# Tuning an antibody Fv against an IS3/IS911 transposase

The target is transposase IS3/IS911 from Actinomycetes, possibly a single domain of it.

Target sequence: MPRPYPREFRDDVVRVARNRDDGVTIEQIATDFGVHPMTLTKWMRQADVDEGAKPGKSTNDSEVSPS

Starting antibody Fv: VH: QVQLVQSGAEVKKPGASVKVSCKAFGYSFSLVLTHWVRQAPGQGLEWVGWIHPKYGFTNYAQKFQGRVTMTRDTSISTAYMELSRLRSDDTAVYYCARIRLTRKRSEIWGQGTMVTVSS VL: DIQMTQSPSSVSASVGDRVTIACRASESVGSLLNWYQQRPGKAPQLLIYAASSLASGVPSRFSGSGSGTDFTLTINSLQPEDFATYYCQQVYSTPGTFGGGTKLEIK

Folding the sequences together gives this model.
């Protein structure tokens, strides 16, 4: 069983999932890439946090850090 | 036209190795898993493993761990499966396949490669 | 590994009959189950994906149902070209395991 997934692989799979056609499920995409569906779900949540899908990445520091 | 073309039939003795090739045409080989499935004469389908062509990651069925090696050459869109320490119950047709659920008409199988292991 | 059990292992039927083939998973696979048809001497072909969705070009006499652990392939009004072996495969987790197959023989 392969242990690690490099960040580049995770990023590629998340990108495909985000750009999926209507009617295509996250589970189907995970299966196509040999990734467990729950693993892909976790990766998508983390990517939403990291990739500026939210302004609240920790670098929105003017509200948190500079105080 | 999308297709997978496999290398020709092989006859091997017990203890030898075999390497089967699978060349892809008409799709982005590097971004899609290549699966290997075998079928002994008169028997059912048995998953052997898959390879990510871009990253070279593999996943093998446990019964083949230590005897199978899957590789690829993305410059010629070709996947390989090598099976070592062959024995008579490895006699089978070996298929490569691209199996994608996310697109209709996305499933493609190679024509199969007969590997016969006999003393 | 998730084990897939198919039944029956073979069935003999006449043109026009309805045939039902069952597939059971050892643990839930949701709806991530494929059905394949394999004619003698040929590579398998996808019939059904996601438990109940017909693959492109598959006649409407084929249907799939089920979720979780219990799945069914039904062929309504059997035709001579349906003589083949049928396999289920779970694609929920690696390794994507196949059922043992059901050989359909036309009387």

All structures and effects described here come from computation, not from experiment.

## The CDR3 loops at target T31 and D32

The first candidate carries LC V91Q (LC and HC are the binder's light and heavy chains, each numbered sequentially). The change is predicted to be neutral. Valine, in CDR-L3, rests against target T31 and forms a backbone hydrogen bond with it, and glutamine does both as well. The longer, polar side chain finds no new partner, so the starting design remains the parent, the best design so far and the base for the next change.

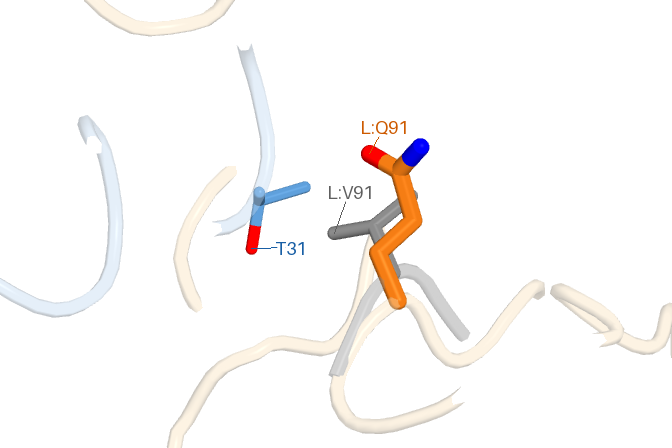
LC V91Q beside target T31, with the old side chain in gray, the new one in orange and the target in blue. Throughout, dashed lines are the polar contacts of just the one model drawn; a bond that most other predictions lack is treated as absent in the text.

HC R100L, in CDR-H3, is predicted to bind more tightly. Arginine lies against target D32 but forms no salt bridge with it, despite their opposite charges. Leucine touches the same residue, and may do so more cheaply because it has no charged group to pull away from water. This candidate becomes the parent.

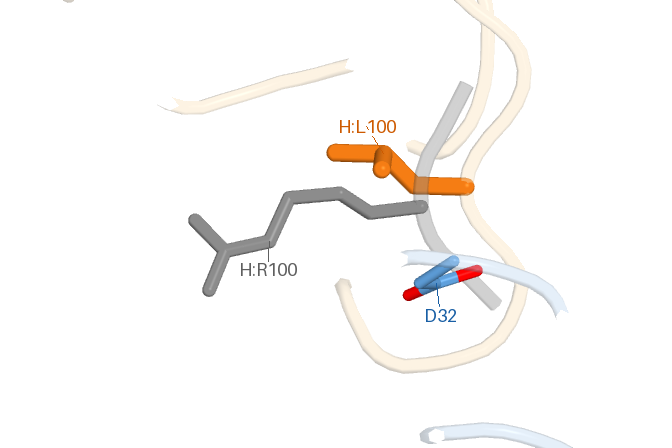
HC R100L next to target D32.

One position along, HC L101I is expected to leave binding about the same. Both side chains sit against target Q28 and T31, and the backbone hydrogen bond to target D32 persists. This spot seems to accept either branching pattern in a hydrophobic residue of this size. The parent keeps its leucine.

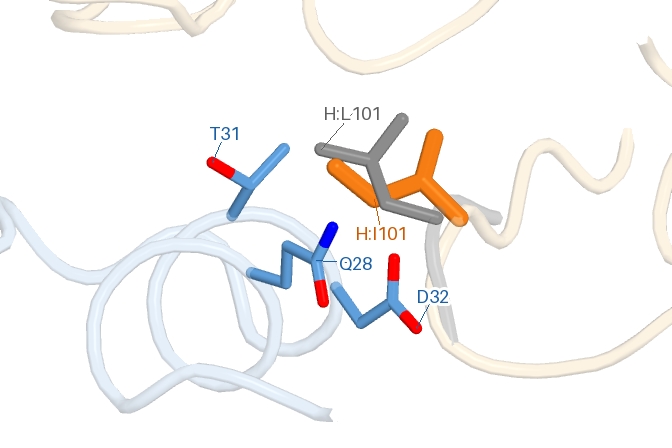
HC L101I with target Q28, T31 and D32.

## The heavy chain around target D32 and F33

In CDR-H1, HC L33R is predicted to be strongly deleterious. The parent's leucine nestles against target D32 and F33, whereas the arginine candidate cannot be placed reliably on the target, so its contacts are unknown. A nearby aspartate might look inviting for a positive charge, but a long, charged side chain probably fits poorly where a compact hydrophobic one sits. The change is dropped.

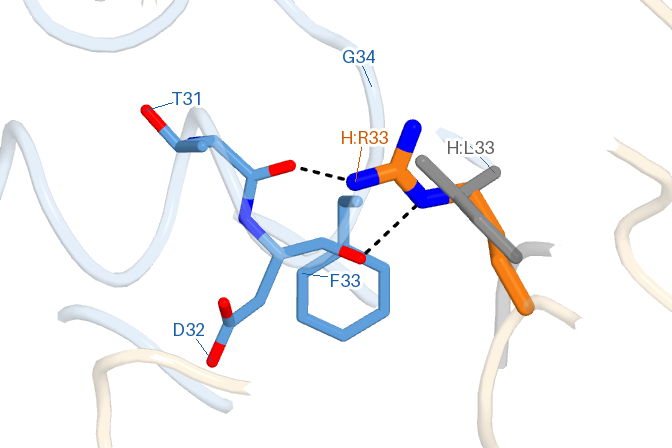
HC L33R near target T31, D32, F33 and G34.

The candidate with HC T102K is expected to be a weaker binder. This CDR-H3 threonine touches target V24, Q28, I29 and D32, and has both a backbone and a side-chain hydrogen bond to D32. Lysine retains V24, I29 and the backbone bond, but loses the side-chain bond and the packing against Q28 and D32. A short, well-placed hydroxyl appears to serve the aspartate better than a charge on a flexible arm, and threonine stays.

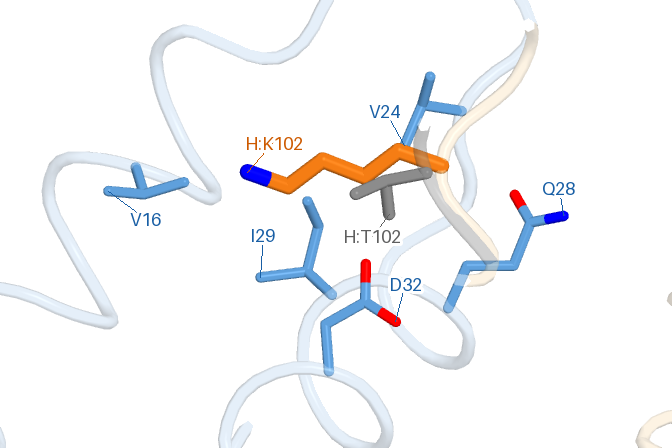
HC T102K among target V24, Q28, I29 and D32.

## CDR-H2 and CDR-H1 at target F9 and F33

HC Y55V, in CDR-H2, is predicted to bind more weakly. Tyrosine leans on target F9 and hydrogen-bonds to target D12. Valine keeps F9 and touches target E8, but has no hydroxyl to offer D12.

Other contacts shift too: HC H52 picks up target F9 and F33, HC L101 loses target Q28, and HC K54 comes close to the similarly charged target R15. The missing hydrogen bond and the charge repulsion plausibly outweigh the added packing. The parent is unchanged.

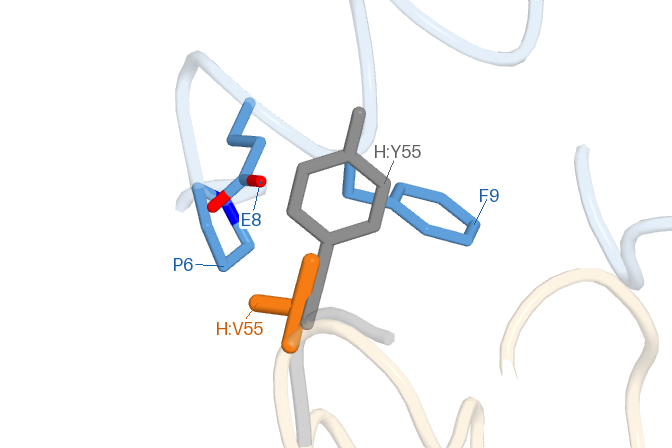
HC Y55V with target P6, E8 and F9, with the old binder overlaid on the new pose.

With HC L33W, the Fv is expected to be a much weaker binder. Leucine's contacts with target D32 and F33 give way to a complex too uncertain to interpret. Tryptophan is hydrophobic, so that property alone seems insufficient here, and its large ring system may simply lack room. Leucine is retained.

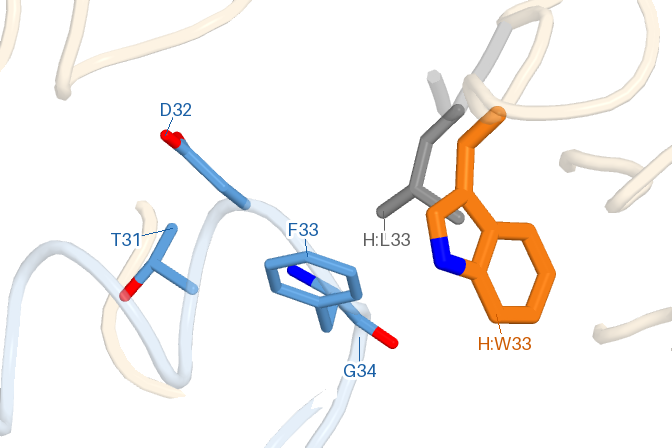
HC L33W beside target T31, D32, F33 and G34.

A neutral effect is predicted for HC F57H. Like phenylalanine, histidine lies against target Y5, P6 and F9, which suggests that this patch tolerates a smaller, more polar ring. Nearby, HC K54 gains a salt bridge to target E8, but that brings no clear overall advantage, and the change is not carried forward.

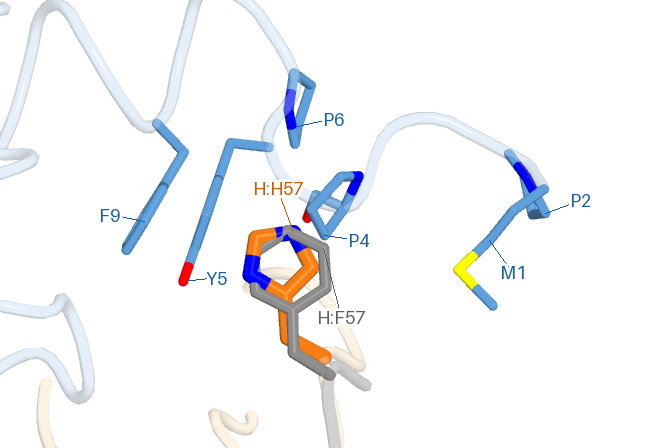
HC F57H by the target's N-terminal stretch, including Y5, P6 and F9.

HC L33N is predicted to be deleterious. Asparagine forms a hydrogen bond to the backbone of target D32, but gives up leucine's packing against target D32 and F33. The two side chains are similar in size, which may explain why the penalty is milder than for arginine or tryptophan. Still, the polar bond apparently cannot replace the nonpolar contact, and the candidate is set aside.

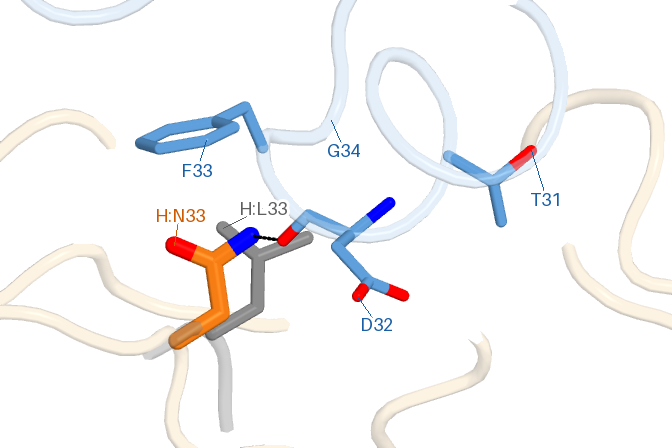
HC L33N alongside target T31, D32, F33 and G34.

## Side chains and backbone in CDR-H2 and CDR-H3

The HC K54F candidate is predicted to bind more weakly. In the parent, lysine only grazes target D12, and phenylalanine makes no consistent contact with the target. So small a difference in contacts explains little. Lysine may help through longer-range attraction to the acidic target residues E8 and D12, which an uncharged ring cannot supply. It stays in the parent.

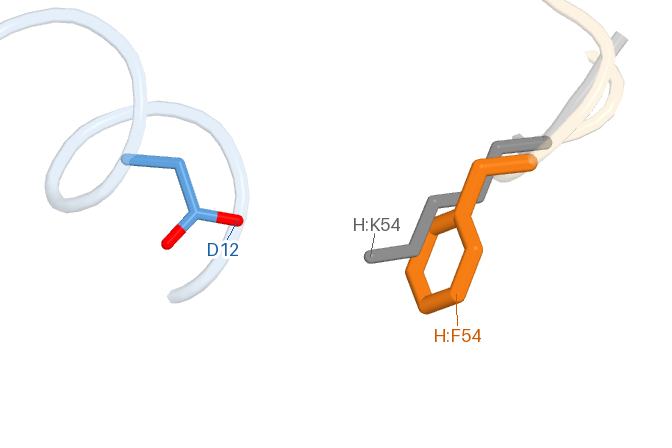
HC K54F near target D12.

For HC L101P, the prediction is strongly deleterious. Leucine provides packing against target Q28 and T31 and a backbone hydrogen bond to target D32, while proline yields no trustworthy model of the complex. Since isoleucine is tolerated, the likely problem is the backbone: proline has no amide hydrogen to donate and restricts the shape of the loop. The change is discarded.

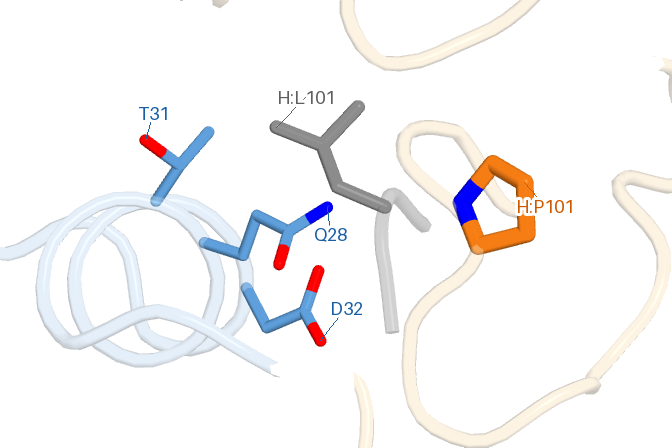
HC L101P against target Q28, T31 and D32.

HC G56K is expected to bind about as well as the parent. Neither glycine nor lysine makes lasting contact with the target, although the residues on both sides do. There seems to be room for a side chain here but little for it to engage, so glycine remains.

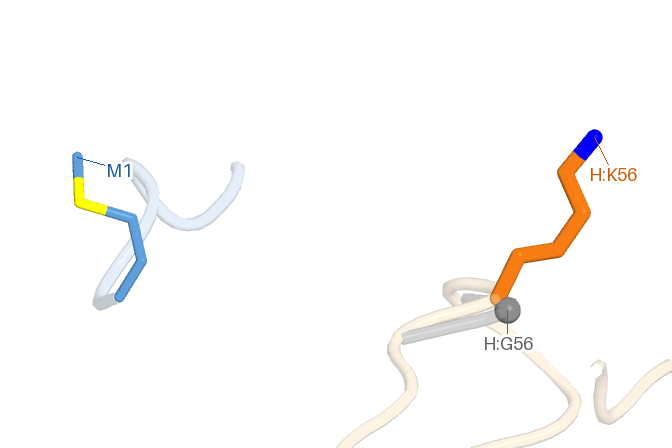
HC G56K with target M1.

## CDR-L1 and the base of CDR-H3

LC L32F gives what is expected to be a weaker binder. The CDR-L1 leucine touches target E27 and Q28, whereas phenylalanine reaches only E27. A flat, rigid ring may follow these long polar side chains less closely than a branched aliphatic group does. The light chain stays as it is.

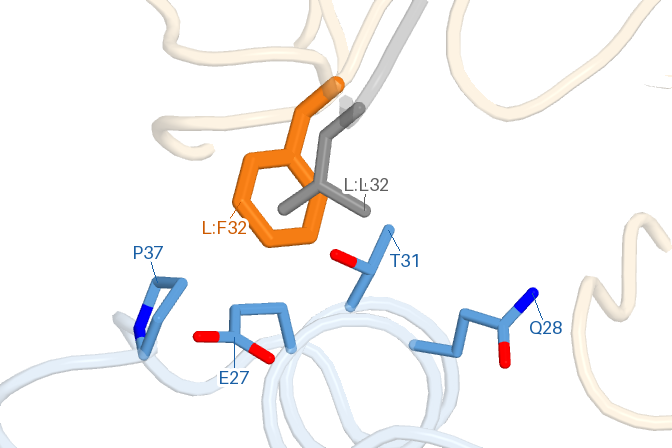
LC L32F with target E27, Q28, T31 and P37.

HC S106G is predicted to be beneficial. Neither residue has a stable contact with the target, so the contacts do not explain the gain. One possibility is that glycine, with its wider range of backbone angles, lets CDR-H3 settle more easily into its bound shape. The new parent carries both HC R100L and HC S106G.

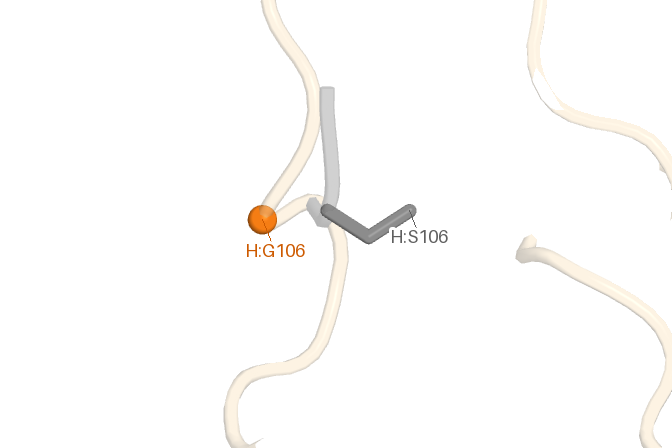
HC S106G, with no target residue close enough to be drawn.

## The heavy chain facing the target's aromatic residues

On this parent, HC L33H is predicted to bind far more weakly. Leucine here contacts target F33. Histidine also does so, and adds a hydrogen bond to the backbone of target D32, so the contacts alone do not account for the large loss. A polar, rigid ring may be costly to bury in this spot, in keeping with the apparent preference for a compact nonpolar residue. The change is not kept.

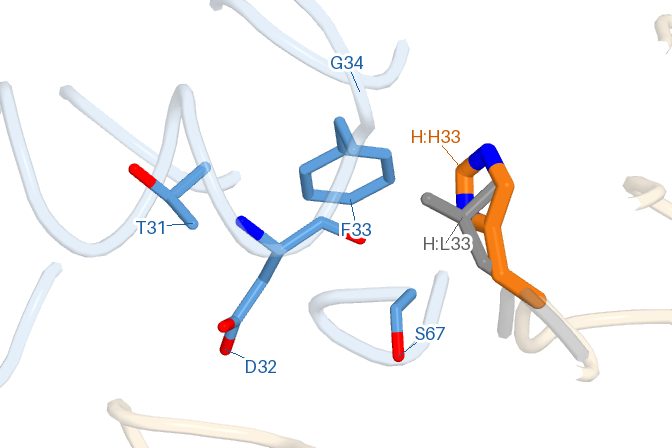
HC L33H with target residues including T31, D32, F33 and G34.

The candidate carrying HC F57L is expected to be a stronger binder. Phenylalanine touches target Y5, P6 and F9, and leucine keeps P6 and F9 while letting go of Y5. Elsewhere, HC L33 regains its contact with target D32. Together with the neutral histidine result, this suggests that position 57 does not need a ring, and that a smaller hydrophobic side chain may let the neighboring loops seat better. The change is adopted.

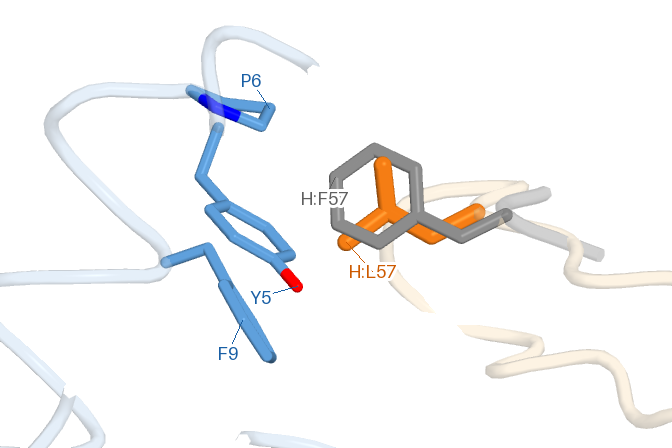
HC F57L beside target Y5, P6 and F9.

## The interface as a whole

The best design combines HC R100L, HC S106G and HC F57L with the original light chain. It is predicted to bind much more tightly than the starting Fv, although confidence in the modelled interface is only moderate.

Final sequence: VH: QVQLVQSGAEVKKPGASVKVSCKAFGYSFSLVLTHWVRQAPGQGLEWVGWIHPKYGLTNYAQKFQGRVTMTRDTSISTAYMELSRLRSDDTAVYYCARILLTRKRGEIWGQGTMVTVSS VL: DIQMTQSPSSVSASVGDRVTIACRASESVGSLLNWYQQRPGKAPQLLIYAASSLASGVPSRFSGSGSGTDFTLTINSLQPEDFATYYCQQVYSTPGTFGGGTKLEIK

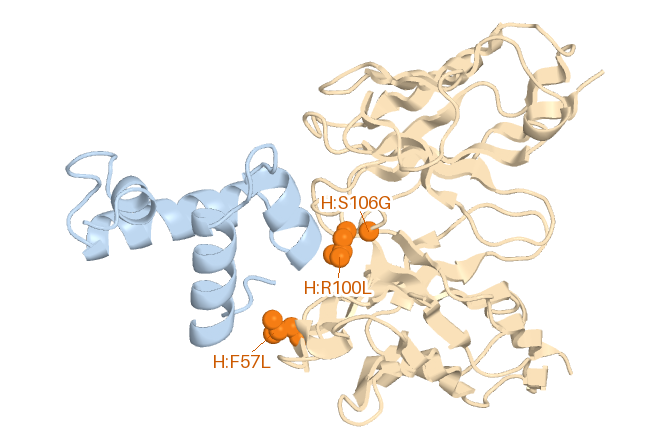
The final complex, with the target in pale blue, the binder in pale orange and the side chains that differ from the start as orange spheres.

The predictions favor a binder anchored on the target helix around Q28, T31 and D32. There they prefer threonine at HC 102 for its hydrogen bond to D32, leucine or isoleucine at HC 101 with the backbone bond intact, and leucine over arginine at HC 100. Leucine is also the preferred residue among those tried at HC 33 and LC 32. LC 91 meets target T31 as either valine or glutamine, while HC W50 and LC Y92, both untested, extend the interface over target G34, H36 and P37.

At the patch around target P6, F9 and D12, the predictions favor leucine at HC 57, a hydrogen-bonding tyrosine at HC 55 and lysine at HC 54, which forms a salt bridge with D12 in the final model. Away from the contacts, they prefer glycine to serine at HC 106. They argue against bulky or polar residues at HC 33, proline at HC 101, lysine at HC 102, valine at HC 55, and phenylalanine at HC 54 or LC 32. Overall, they favor medium-sized aliphatic side chains for packing, with the polar partners of target D12 and D32 left in place.